Nanobody substitutions against tRNA 2-thiouridine synthesizing protein A

The target is tRNA 2-thiouridine synthesizing protein A from Intrasporangiaceae, or possibly one domain of it. Its sequence is: MSAPEVVDARGTRCPTPVIRAARASRGRPAGTVLVLLADDEAARSDVPAWCRMRGHTVVVAREEGWTRYTVVLGGAAASGPAARPAPSADTGSGSTDARST

The site is mostly helical, with a hydrophobic patch, several arginines and a few acidic residues. The binder is a nanobody (VHH), and both chains are numbered sequentially. The starting design is: EVQLVESGGGVVQPGGSLRLSCAASGFTFSASALYWYRQAAGIERELIASITNDGSTYYVDSVKGRFTISRDNSENTMYLQMNSLRAEDTGLYYCASLGYDNADPDELKLYWGQGTLVTVSS

Here is the predicted structure of the unmutated complex.
Amino acid sequence: MSAPEVVDARGTRCPTPVIRAARASRGRPAGTVLVLLADDEAARSDVPAWCRMRGHTVVVAREEGWTRYTVVLGGAAASGPAARPAPSADTGSGSTDARST
Amino acid sequence: EVQLVESGGGVVQPGGSLRLSCAASGFTFSASALYWYRQAAGIERELIASITNDGSTYYVDSVKGRFTISRDNSENTMYLQMNSLRAEDTGLYYCASLGYDNADPDELKLYWGQGTLVTVSS
């Protein structure tokens, strides 16, 4: 039915989280919701860049020690509004919490 | 035909500085996220810094405050300013960019340069 697909990439390092998300998105229709879980801080750069390349939108939510990226796929919608990279760099609160064992 | 070519590596004393450059071609540079990776002997290649197309930066803790990543979109070039260098910074430094292959446009890949060697020794 409509539960979003979860891509759990915690414990992996750049660029693996975004590559797994991109692979999970292949062939999926516009409007599909995909949830990426990652604890590598570089994903905060990788995932928005990937979304800009493909016309996806992303909401970033910080958890304790990891981050959830909720991605709504573009694609068919890319033929409506522009499919080109469209940065949505609104000011948001940043995170400085970088932790390793 | 993505090409990334690093330069600026060399031998430097501890506490010294180097500036690395990465000249890019074959893709839309201004729309790409860009990365510096480092590979020391016996260790897998690791990300040390990144910069998005809107200029947001990320650094791992071991280089914060010593290294600065920047980009010049008019010259299709990314830089890494490395200050207060330590012996542990010795390694091959690679630039990288995220992109889609023209031959397989559904496959997101990380494209790599050939690397430039940085040696920090007295």

All structures and outcomes here are computed rather than measured, so real binding may differ. Each variant is made from, and compared with, the best design so far, called the parent.

The first variant combines N53L and Y58K in CDR2, where N53 hydrogen bonds to target R52 and Y58 rests against target E41. The result is a predicted loss. The model cannot place this variant reliably, so its contacts are unknown, and either substitution could be responsible.

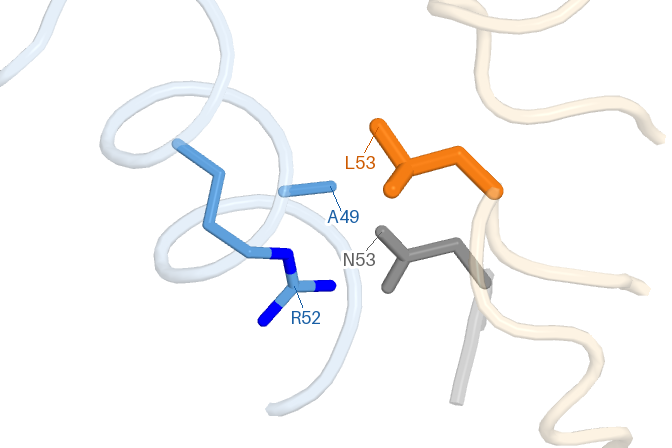
N53L near target A49 and R52, with the old side chain in gray, the new one in orange and target residues in blue. In every panel, a dashed line is a polar contact in that particular model; the discussion ignores those that don't recur across predictions.

L98W and D106Y change CDR3. L98 touches target V18 and D46, while D106 lies against target R26 and forms a salt bridge with R54. The calculation disfavors the pair and gives no dependable structure. Crowding by tryptophan and loss of the negative charge are both plausible causes.

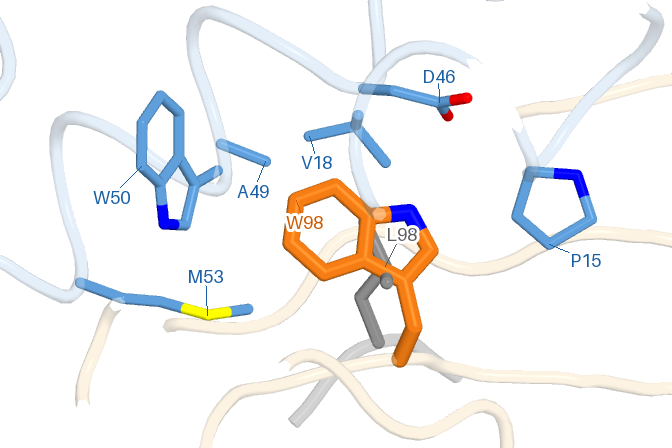
L98W overlaid on the parent's pose, with target P15, V18, D46 and W50.

S56T adds a methyl group to a CDR2 residue that has no consistent target contact. By the model, this variant is less likely to bind. Its placement is uncertain, and the contacts do not explain the result.

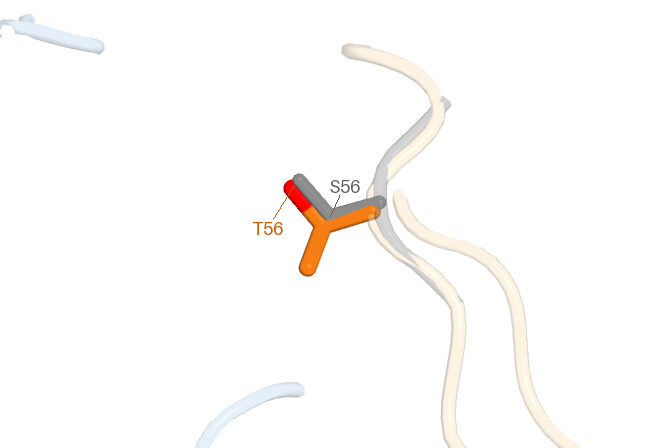
S56T, with no target residue close enough to show.

Y100L and L108I come together in CDR3. Y100 hydrogen bonds to target W50 and R54 and touches M53, while L108 sits among target V18, I19, A22 and W50. The pair is predicted to destabilize the complex, and no reliable pose emerges. Leucine lacks tyrosine's ring and hydroxyl, and isoleucine branches closer to the backbone than leucine, so either may fit poorly.

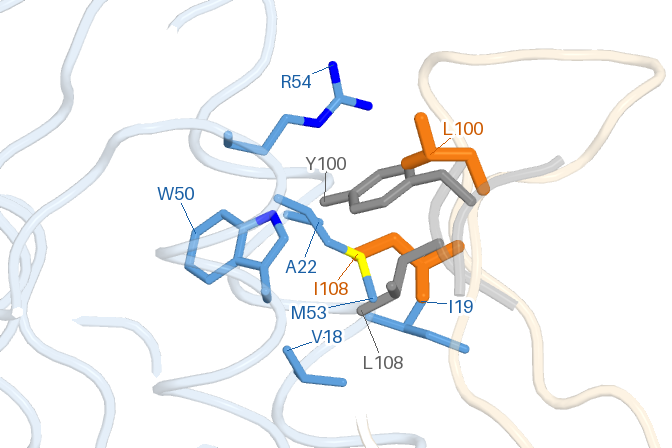
Y100L and L108I with target V18, I19, A22, W50, M53 and R54.

Y100E replaces the same tyrosine, and K109F replaces a CDR3 lysine that only grazes target I19. This is a predicted loss, with the binding geometry unresolved. Glutamate could in principle pair with target R54 but would cover W50 and M53 poorly, though its effect cannot be separated from that of K109F.

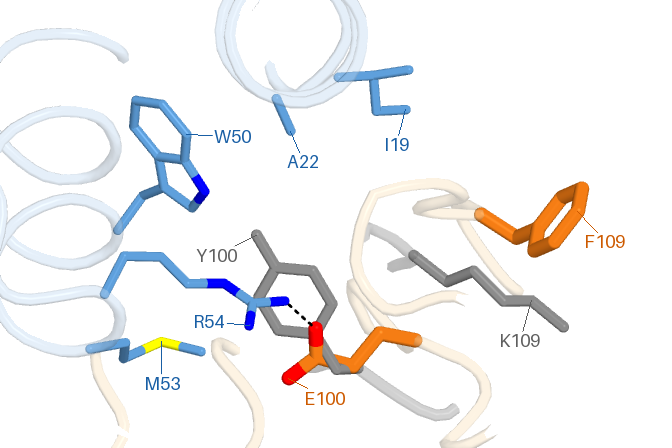
Y100E and K109F with target I19, W50, M53 and R54.

D106K reverses the charge of the binder residue beside target R26 and R54. The calculation disfavors it. No trustworthy pose is available, but repulsion between lysine and those arginines is a likely reason.

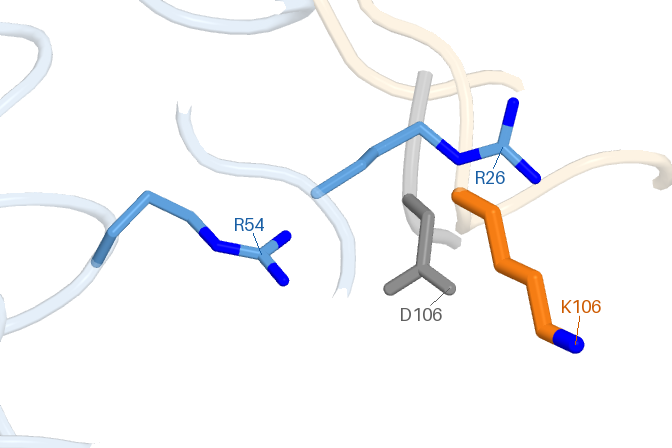
D106K with target R26 and R54.

L98K puts a charge where binder L98 meets target V18 and D46. The model rates it less likely to bind and cannot settle its position. Partly burying a lysine probably costs more than pairing with D46 could return.

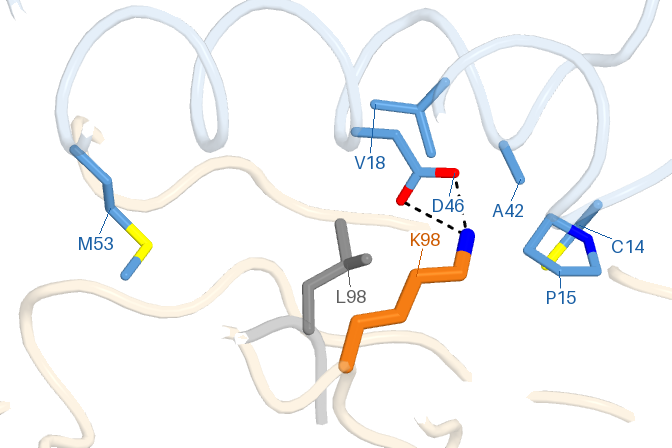
L98K with target C14, P15, V18 and D46.

A31M in CDR1 is paired with N53D in CDR2. A31 has no lasting target contact, and N53 hydrogen bonds to target R52. The outcome is a large predicted gain, and this variant becomes the parent. D53 forms a salt bridge with R52, while M31 just brushes target M53. Binder Y35 and Y37 gain contacts with target C14, and binder T52 with target A49, while binder L47, S50 and L98 lose theirs with target A42, S45 and D46, respectively. The new charge pair is a plausible cause, although neither substitution is tested alone.

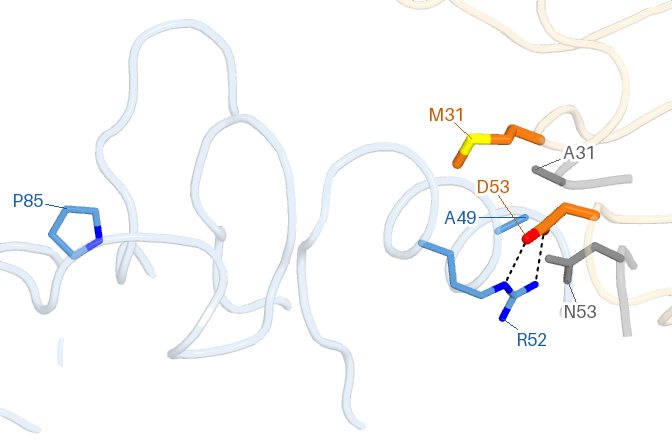
A31M and N53D with target A49, R52 and P85.

D106Y is next tried alone, in a parent where D106 lies against target R26. It is predicted to destabilize the complex. The binder shifts, with Y106 touching target S25 and R26, binder D104 pairing with R26, and binder P105 making a backbone hydrogen bond to target R54. These contacts may not make up for removing an acid near the arginines.

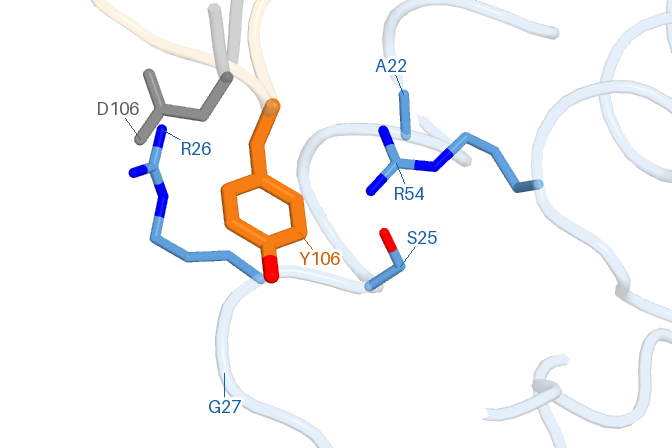
D106Y with target S25, R26 and R54, the parent overlaid on the variant's pose.

Y35V shortens a CDR1 residue that touches target C14 and hydrogen bonds to target D46. The predicted loss is large, and the model finds no convincing placement. Valine has no hydroxyl and is probably too short to reach either partner.

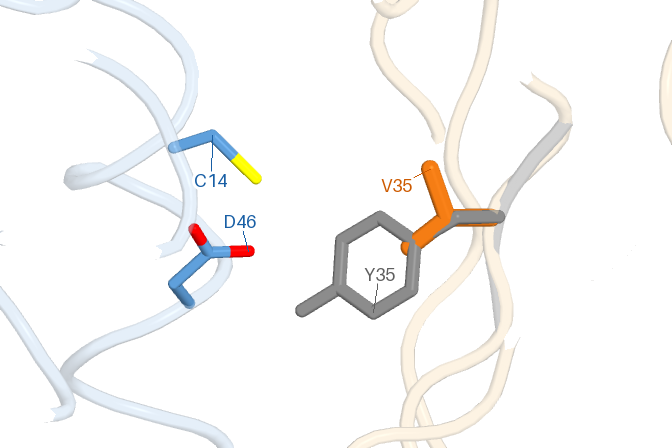
Y35V overlaid on the parent's pose, with target C14 and D46.

A33I enlarges a CDR1 residue that scarcely reaches target A49. The calculation favors it, and it joins A31M and N53D in the parent. I33 fits against target D46, A49 and M53, probably filling space that alanine leaves open. As the pose adjusts, binder L98 moves from target V18 to I19, and binder P105 gains a backbone hydrogen bond to target R54.

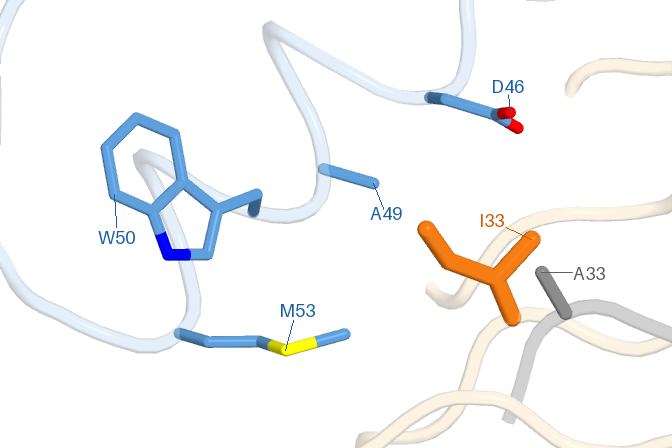
A33I with target D46, A49, W50 and M53.

L98H and Y100H place histidines in CDR3, where L98 now touches target I19 and Y100 engages target W50, M53 and R54. By the model, the variant is much less likely to bind. In a shifted pose, H98 touches target P15 and I19, H100 keeps only M53, and binder I33 loses M53. Losing the tyrosine's hydrogen bonds and adding polarity against a hydrophobic surface may both contribute.

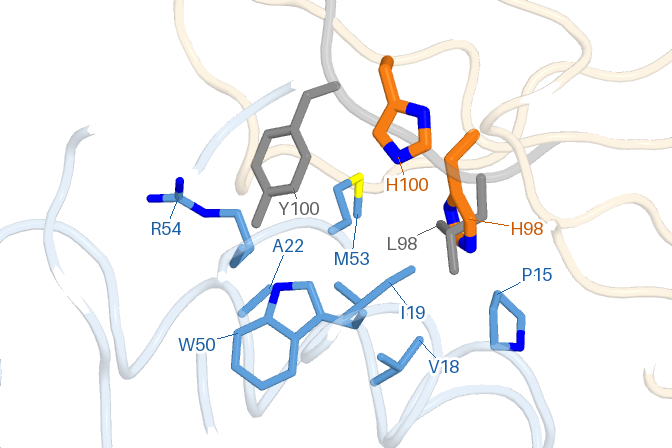
L98H and Y100H with target P15, I19, W50, M53 and R54.

M31L exchanges the CDR1 methionine, which in this parent rests on target M53. The prediction is essentially unchanged, so the parent stays. L31 makes only glancing contact with M53, suggesting that this contact matters little.

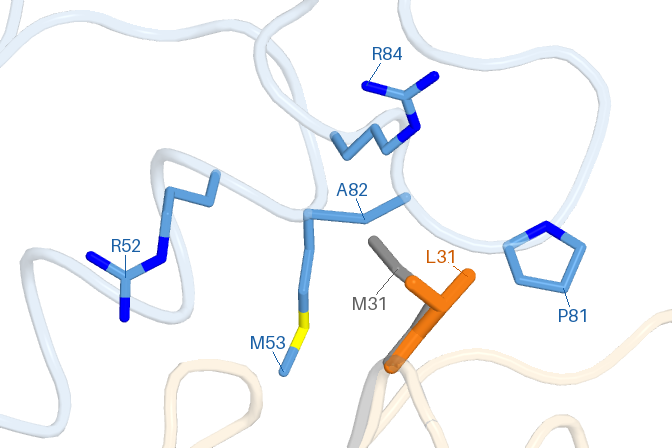
M31L with target R52, M53 and R84.

P105T and L108N alter CDR3, where P105 has its backbone hydrogen bond to target R54 and L108 sits among target V18, I19, A22 and W50. The pair is strongly disfavored by the calculation. T105 holds no regular contact, and N108 only skims target I19 and R23. The binder moves, its Y100 and D106 lose their bonds to R54, and its E107 switches from target R26 to R54. A polar amide probably suits the hydrophobic patch poorly, and removing proline may also loosen the loop.

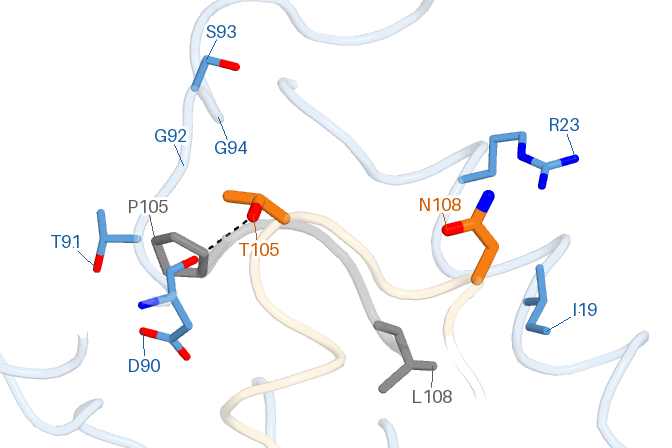
P105T and L108N with target I19, R23 and D90 to G94, the parent overlaid on the variant's pose.

P105D and D106W replace that proline and its neighbor, which now has a salt bridge with target R54 and a backbone hydrogen bond to target R26. The model sees about no change, and the parent is kept. In the altered pose, D105 retains the backbone bond to R54 and touches target R84, W106 lies against R26, and binder Y100 loses its hydrogen bond to R54. The acid added at 105 may offset the one removed at 106.

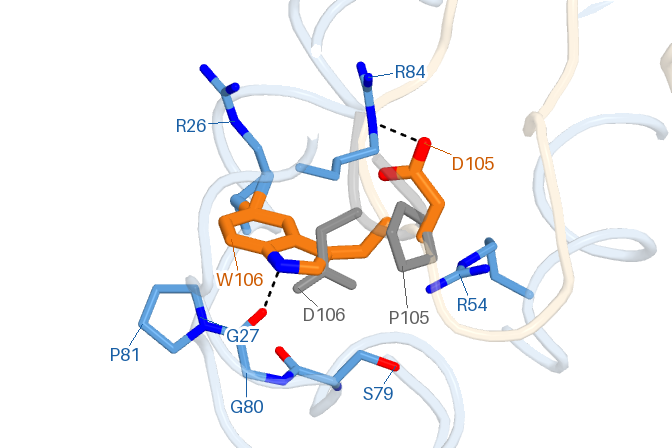
P105D and D106W with target R26, R54 and R84, the parent overlaid on the variant's pose.

M31A restores the starting alanine beside target M53, while N102Y changes a CDR3 residue with no persistent contact. The calculation is neutral, and neither is carried forward. The pose shifts, with A31 grazing M53 and Y102 grazing target A82. Methionine again looks dispensable, which points indirectly to N53D as the source of the earlier gain.

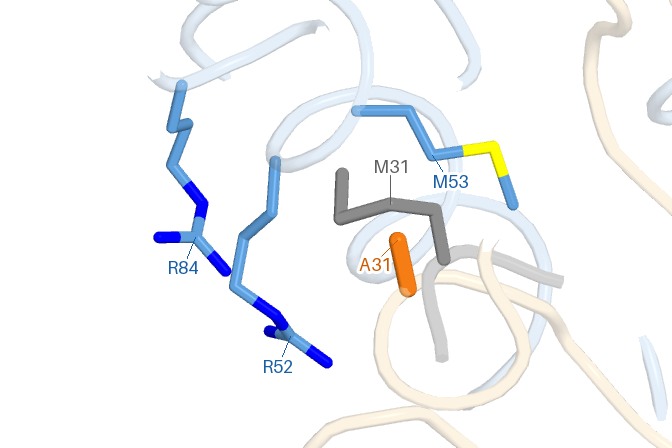
M31A with target R52, M53 and R84.

Y58K, now alone, replaces the CDR2 ring that lies against target E41 and A42. A predicted loss follows. K58 only lightly contacts target E41, A42 and S45, and the binder shifts so that its L98 reaches target P15. Despite the nearby glutamate, this surface seems to suit a broad ring better than a flexible positive charge.

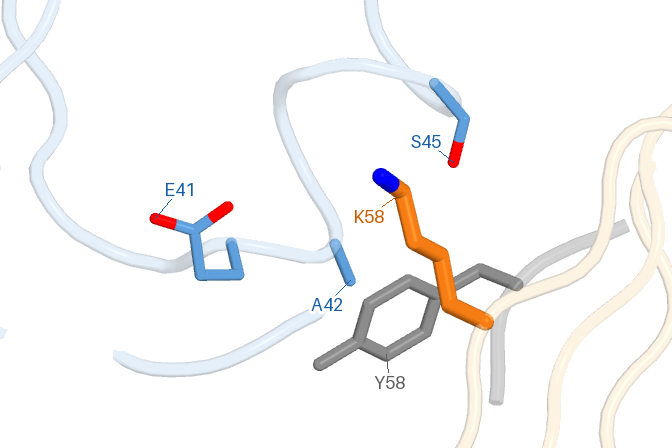
Y58K with target E41, A42 and S45.

Y35V is repeated in the parent carrying I33, where Y35 still touches target C14 and hydrogen bonds to target D46. It is predicted to destabilize the complex. V35 makes no sustained contact, and binder L98 picks up target P15 and V18 as the pose moves. The penalty is smaller than before, perhaps because I33 also covers D46.

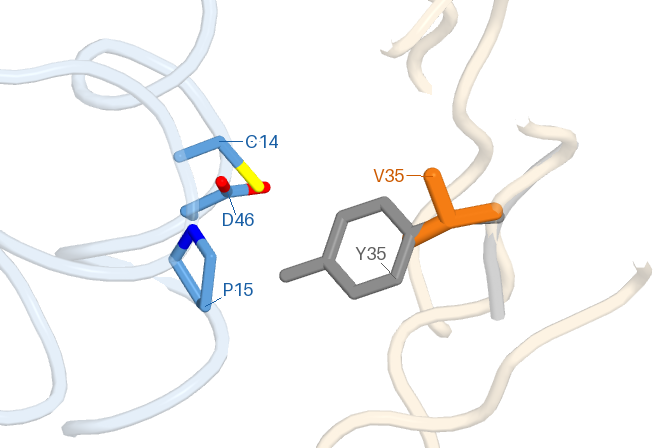
Y35V with target C14, P15 and D46.

The best design overall carries A31M, A33I and N53D. It is a large predicted gain over the start, and its interface is modelled with confidence. Its sequence is: EVQLVESGGGVVQPGGSLRLSCAASGFTFSMSILYWYRQAAGIERELIASITDDGSTYYVDSVKGRFTISRDNSENTMYLQMNSLRAEDTGLYYCASLGYDNADPDELKLYWGQGTLVTVSS

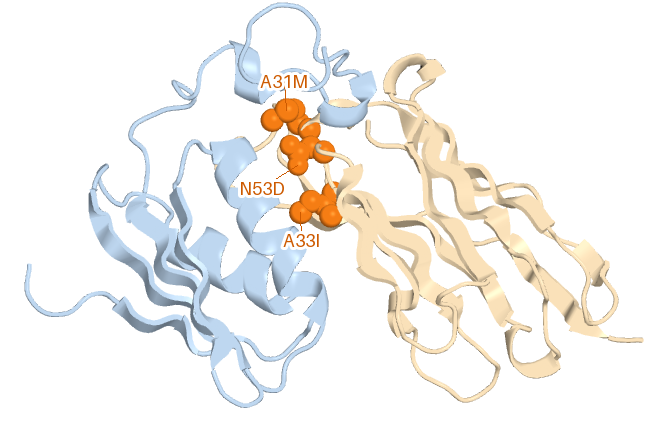
The whole final complex, with the target in pale blue, the binder in pale orange and side chains that differ from the start as orange spheres.

For this target, the predictions favor a hydrophobic and aromatic center bordered by acids. In the center, binder I33 covers target A49 and M53, Y35 hydrogen bonds to target D46, and Y100 engages target W50 and R54. Binder L98 and L108 cover the patch around target I19, and Y58 supplies a ring against target E41 and A42. At the edges, binder D53 and D54 pair with target R52, while binder D106 and E107 meet target R23, R26 and R54. Support is most direct for binder positions 33, 35, 58, 98 and 106, since 53, 100 and 108 change only in pairs and 54 and 107 are untested. Position 31 appears tolerant. The predictions argue against shrinking Y35, putting lysine at 58, placing polar residues at 98 or 108, replacing Y100, or removing the acid at 106 without supplying another nearby.